Scientist: The target is a bacterial protein annotated as calpastatin.

Target sequence: MALQRFIDAQHGIYEVALGEIRTGKKRTHWMWFIFPQLKGLAHSATAQFYGIRDLHEAKSYLQHPVLGKRLREITDVLNNLPNDNAHEIFGHPDDLKLHSCLTLFAEIDEATDAVFKKALTRFFNGRADPQTLRLLYGT

Starting minibinder: SDEDDVPDSAFGGYSDRQEMQYIKDHIAGLQKELAAGKLSKEERKDAIAYIKTLKKQLALYKQSLAKVRAENQ

Modelled complex:
């Protein structure tokens, strides 16, 4: 299963990522597989390996009982931090990876709590990442 | 798509090799601190756990790199 790569990568590391975000600062190396981005925005082997192919895979990710729950949980933690500056929390370029991830999953999220849209509002002035939209829709 | 049109600066960062080397250097630094014997009990416990996490992350970079290279060959 294509999503198995995320399950494998997150084993024993999701809890570390969640703990770091709760303190308000990303400190270790997990961005590619905890906040996945649309394939094509970056060209490294790791970016290619963890890239989300399209909206259908993004929807499958969010419907997954483990992966979807985790992404919603860690995004909700972000929304409740006192710091609303993504650059201070994630650093460069991981703040831009967050923007891409939130844009991708906001496009397909049907939940009423709108956790990804709330994060876009809080950290990015409600603006979608134009590079992600360009790749999705060819604009 | 043209390589020249890639938004390098948006996600422009370290290559996989540079990221792996940064992780290796971080592990080595923590191992030197442990060997020096100057850490408190709590600091020593945290450093050991941190090294374990970093080693897992390094292994994931190696795995993803190897899989992509095999697929491209």
């Amino acid at each position: 299963m294509a999503l198995q790569r995320f399950i494998d990568a997150q084993h024993g590391i999701y809890e570390v990522a969640l703990g770091e975000i709760r303190t308000g600062k990303k400190r270790t190396h997990w961005m590619w597989f905890i906040f996945p981005q649309l394939k094509g925005l970056a060209h490294s082997a790791t970016a290619q390996f963890y890239g989300i192919r399209d909206l259908h895979e993004a929807k499958s990710y969010l419907q997954h009982p483990v992966l979807g729950k985790r992404l919603r949980e860690i995004t909700d933690v972000l929304n409740n931090l006192p710091n609303d500056n993504a650059h201070e929390i994630f650093g460069h370029p991981d703040d831009l990876k967050l923007h891409s991830c939130l844009t991708l999953f906001a496009e397909i999220d049907e939940a009423t709590d709108a956790v990804f849209k709330k994060a876009l509002t809080r950290f990015f002035n409600g603006r979608a990442d134009p590079q992600t939209l360009r790749l999705l829709y060819g604009t | 798509s043209d390589e020249d049109d890639v938004p390098d600066s948006a996600f422009g960062g370290y290559s996989d090799r540079q990221e792996m080397q940064y992780i290796k250097d971080h592990i080595a630094g923590l191992q030197k601190e442990l060997a020096a014997g100057k850490l408190s009990k709590e600091e020593r416990k945290d450093a050991i756990a941190y090294i374990k996490t970093l080693k897992k992350q390094l292994a994931l970079y190696k795995q993803s790199l190897a899989k992509v290279r095999a697929e491209n060959q």

Where is the site?

Colleague: Two binder helices and a loop cover a surface that includes target H29, L41, T46 and F49. All structures and outcomes here come from computation, with nothing measured experimentally. Each step is compared with the best design so far, the reference.

Scientist: What about S to A at position 64, in binder helix 2?

Colleague: The serine hydrogen-bonds to target T46 and rests against F49. Alanine ranks better and is kept. It retains only the F49 contact, and probably suits a helix beside an aromatic ring better than polar serine does.

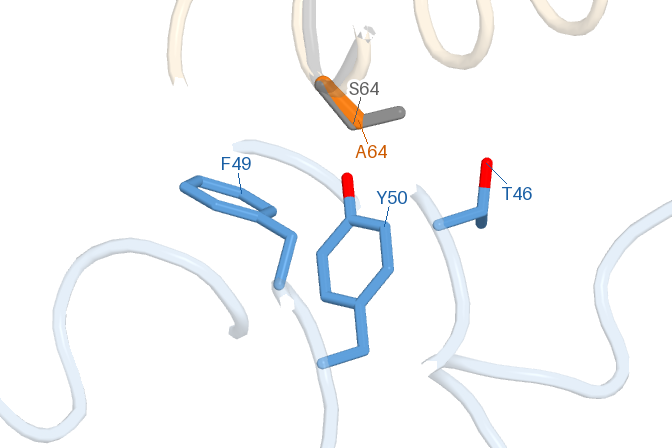
S to A at position 64, with the old side chain gray, the new one orange, and target T46, F49 and Y50 blue. Each close-up shows one of several predicted models, with close polar atoms joined by dashes; only those that persist from model to model count as bonds in the text.

Scientist: And E to Q at position 19, in helix 1?

Colleague: The glutamate grazes target H29 and K97. This swap is expected to hurt, so E19 stays. Glutamine gains a hydrogen bond to H29, but losing the negative charge near K97 may cost more.

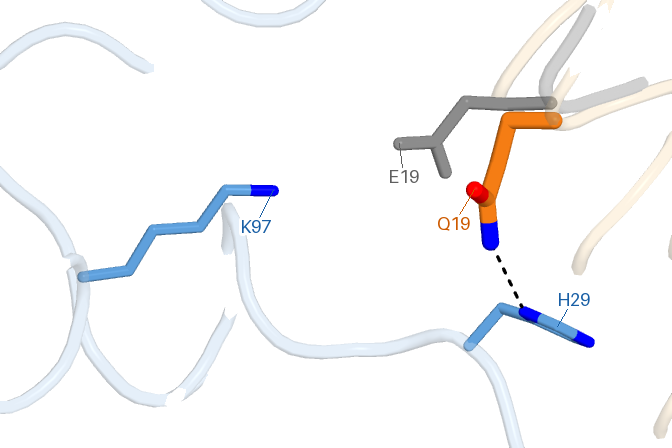
E to Q at position 19, with target H29 and K97.

Scientist: What does K to I at position 67 do?

Colleague: This helix 2 lysine lies against target F49. Predicted affinity increases, and isoleucine joins the reference. It touches the same ring, plausibly as a better hydrophobic partner.

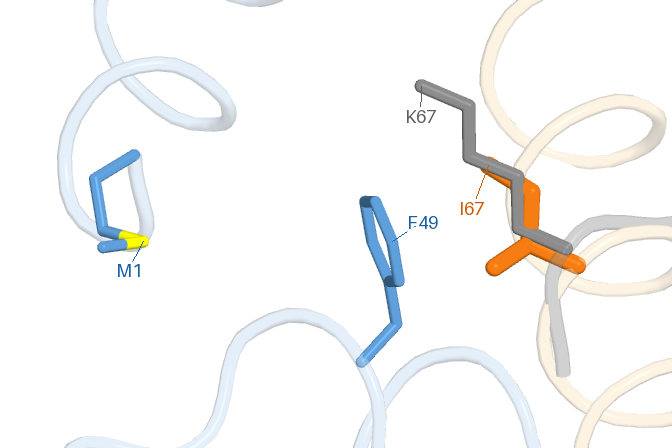
K to I at position 67, with target M1 and F49.

Scientist: How about Y to M at position 22?

Colleague: The tyrosine, in helix 1, leans on target H29. Methionine is superior by the score and carries forward. It also meets H29, where its flexible chain may fit more easily.

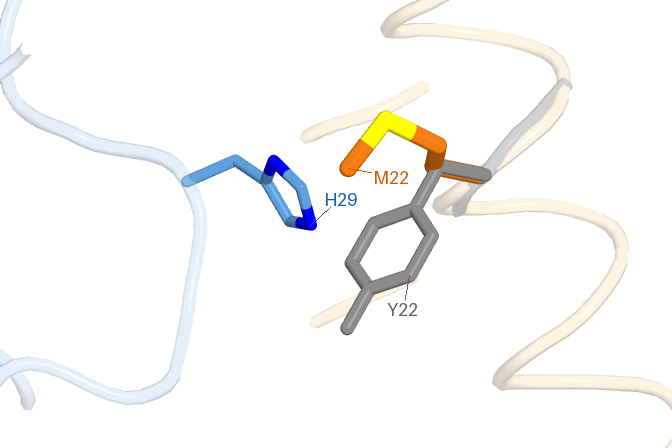
Y to M at position 22, beside target H29.

Scientist: Suppose D to M at position 16 comes with K to F at position 56.

Colleague: D16, in helix 1, hydrogen-bonds to target S44, A45 and T46. K56, in helix 2, bonds to the target's H11 backbone and touches I13. The pair ranks far worse and is dropped. No reliable binding arrangement emerges. Losing those hydrogen bonds is a likely cause, though neither swap can be blamed alone.

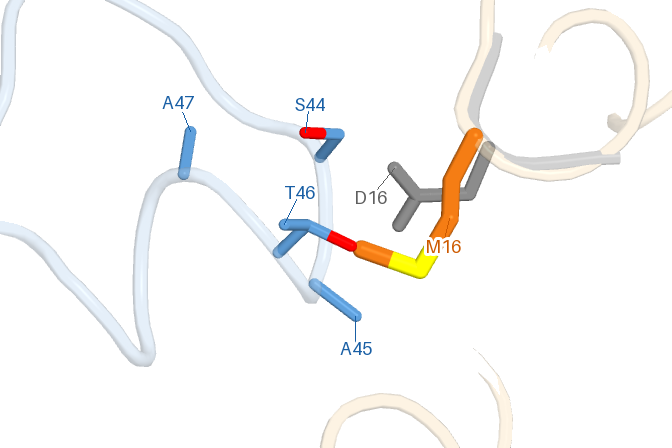
D to M at position 16, overlaid on the reference pose, with target S44, A45 and T46.

Scientist: What about A to I at position 10 with L to V at position 54?

Colleague: The loop alanine touches target L41, and the helix 2 leucine touches T28. Together the swaps are predicted to boost binding, and both are kept. Isoleucine adds target Q131 while valine stays on T28. Either could be improving the fit.

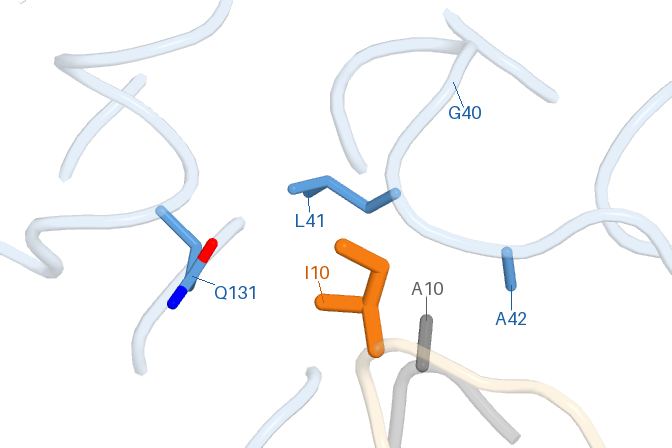
A to I at position 10, with target L41 and Q131.

Scientist: And reversing just one, I to A at position 10?

Colleague: Isoleucine spans target L41 and Q131. The ranking hardly moves, so the reference keeps I10. Alanine touches L41 and A42, which appears sufficient, pointing to V54 as the source of the previous gain.

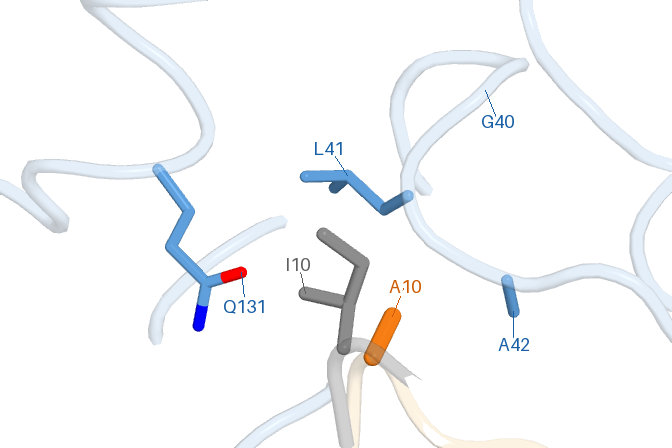
I to A at position 10, with target L41, A42 and Q131.

Scientist: How does H to R at position 26 fare?

Colleague: This helix 1 histidine hydrogen-bonds to target H29. Predicted affinity decreases sharply, so H26 remains. Arginine finds no lasting partner, perhaps because it is too long to reproduce that bond.

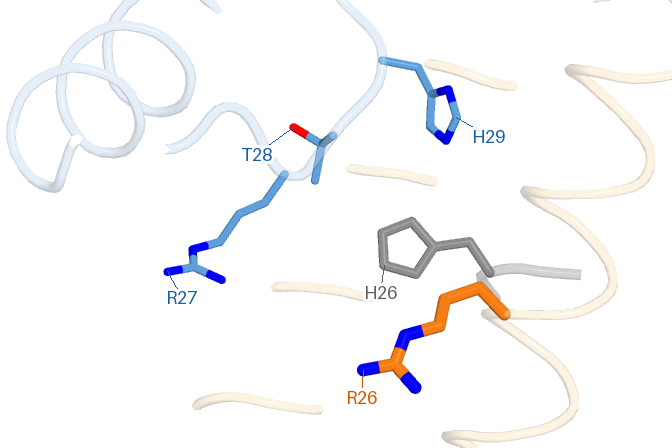
H to R at position 26, with target R27, T28 and H29.

Scientist: Take L to F at position 60 with Y to H at position 61.

Colleague: In helix 2, the leucine sits against target A9 and F33, and the tyrosine against H29, W32 and T46. The variant is far inferior by the score and is set aside. Phenylalanine meets target D8, A9 and I13 but misses F33, while histidine keeps only T46. Lost contact with aromatic residues may be responsible, through either swap or both.

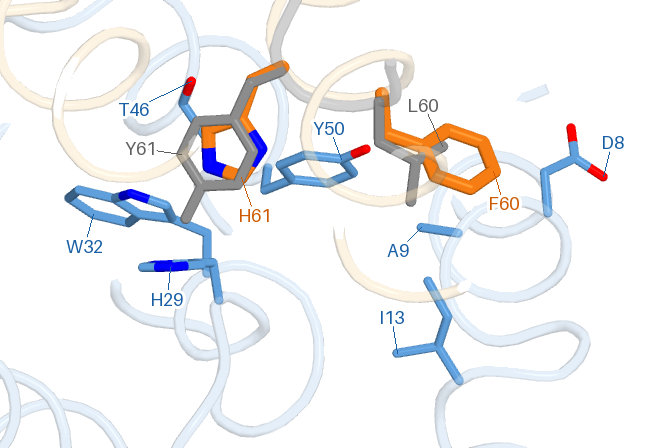
L to F at position 60 and Y to H at position 61, with target A9, I13, W32 and T46.

Scientist: What of Y to V at position 14 with Q to S at position 57?

Colleague: The loop tyrosine touches target P93, and the helix 2 glutamine hydrogen-bonds to T28 and the H29 backbone. This step is predicted to diminish binding and is not kept. Valine makes no stable contact, and serine holds H29 but loses T28. Both may simply be too short.

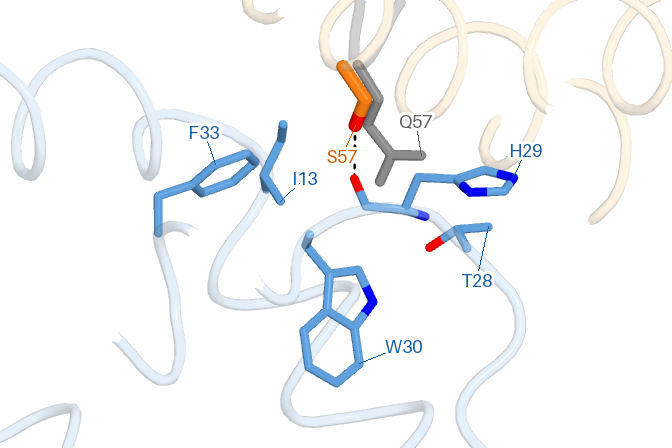
Q to S at position 57, with target T28 and H29.

Scientist: And D to H at position 8 with F to R at position 11?

Colleague: Both are in the loop. The aspartate touches target A42 and bonds to the H43 backbone, while the phenylalanine nestles among residues including W32, L41 and L96. Predicted affinity is about unchanged, and the reference stands. Histidine only brushes target L41 and Q131, and arginine only Q131. The contacts don't explain why so much loss is tolerated.

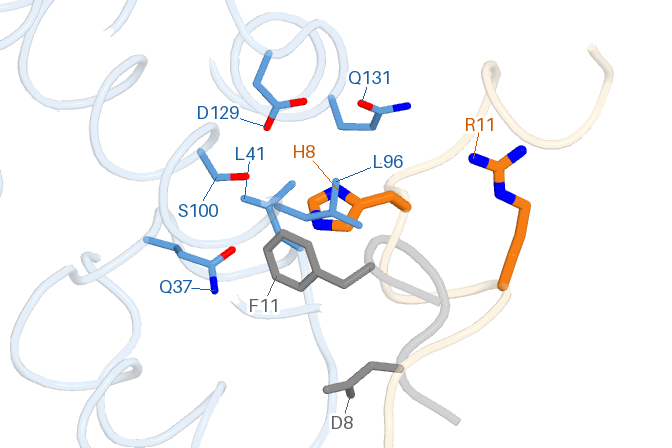
F to R at position 11 and D to H at position 8, with the old binder overlaid on the new pose near target L41, L96 and Q131.

Scientist: What happens with A to S at position 64?

Colleague: Alanine rests on target F49. Serine ranks worse, so A64 stays. Serine still touches F49, and the result agrees with the first step: a nonpolar, helix-favoring residue seems preferable.

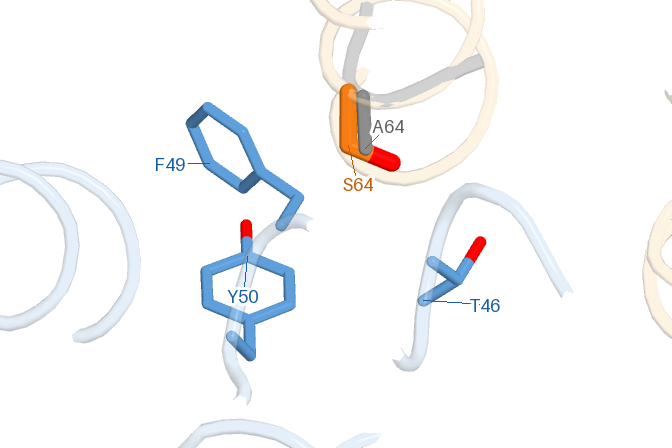
A to S at position 64, with target T46, F49 and Y50.

Scientist: How about D to H at position 8 with Y to D at position 61?

Colleague: Binder D8 contacts target A42 and H43, and binder Y61 contacts H29, W32 and T46. The combination is expected to hurt and is left behind. Histidine has no steady partner, and the new aspartate scarcely reaches T46. Losing the large ring is a plausible cause, but that swap isn't isolated.

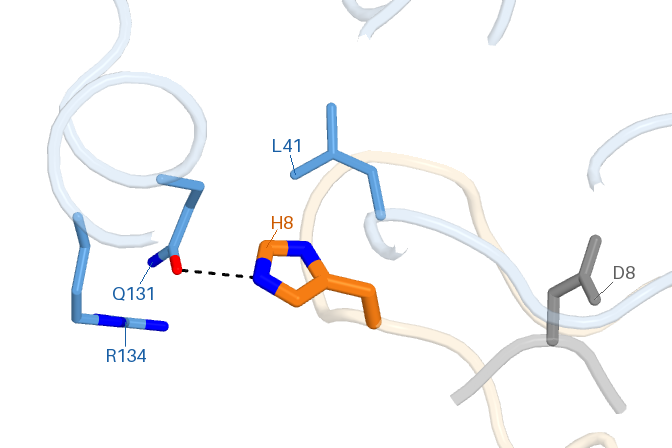
D to H at position 8, with the old binder overlaid on the new pose near target L41, Q131 and R134.

Scientist: Consider K to N at position 56 with V to L at position 68.

Colleague: The lysine engages target H11 and I13, and the valine, late in helix 2, touches A45 and F49. The pair ranks far worse and is discarded. The binder cannot be placed with confidence. Asparagine may fall short of the H11 backbone, or leucine may crowd its neighbors.

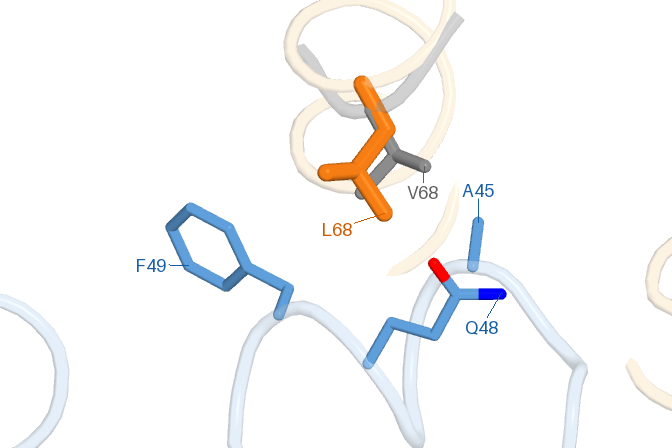
V to L at position 68, with target A45, Q48 and F49.

Scientist: What about I to A at position 10 with Y to T at position 50?

Colleague: Isoleucine touches target L41 and Q131, and the helix 2 tyrosine lies on T28. These swaps are expected to help and form the new reference. Alanine keeps L41, while threonine just skims target R27 and T28. Since the alanine swap alone is neutral, threonine probably supplies the gain, perhaps by making room: binder V54 now also reaches target H29.

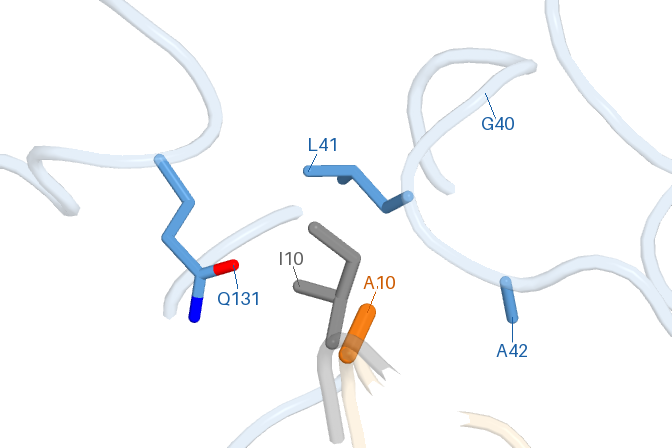
I to A at position 10, with target G40, L41, A42 and Q131.

Scientist: And D to E at position 46?

Colleague: This helix 2 aspartate forms a salt bridge with target R27. The variant ranks about the same, so D46 stays. Glutamate holds no persistent contact, suggesting that the bridge contributes little.

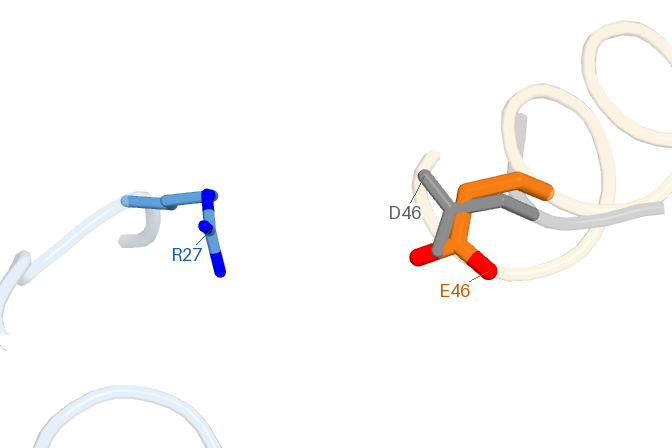
D to E at position 46, beside target R27.

Scientist: Which design ranks best overall?

Colleague: The one carrying M22, T50, V54, A64 and I67. It ranks far better than the start, with a confidently predicted interface.

Its sequence: SDEDDVPDSAFGGYSDRQEMQMIKDHIAGLQKELAAGKLSKEERKDAIATIKTVKKQLALYKQALAIVRAENQ

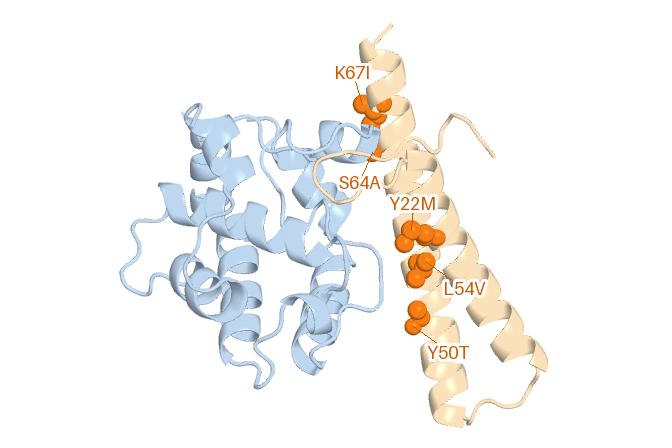
The final complex, with the target pale blue, the binder pale orange, and side chains that differ from the start as orange spheres.

Scientist: So what does this target want from a binder?

Colleague: The predictions favor nonpolar residues against target F49, namely binder A64 and I67. Around target T28 and H29, they favor trimming bulk with M22, T50 and V54, while keeping the hydrogen-bonding H26 and acidic E19. Paired swaps suggest, less firmly, preserving polar D16, K56 and Q57 for their hydrogen bonds, aliphatic L60 and V68, and aromatic Y61. Binder positions 8, 10, 11 and 46 appear more tolerant, despite the many contacts of F11. The predictions disfavor serine at 64, glutamine at 19, arginine at 26, and replacing both D16 and K56 with hydrophobic side chains.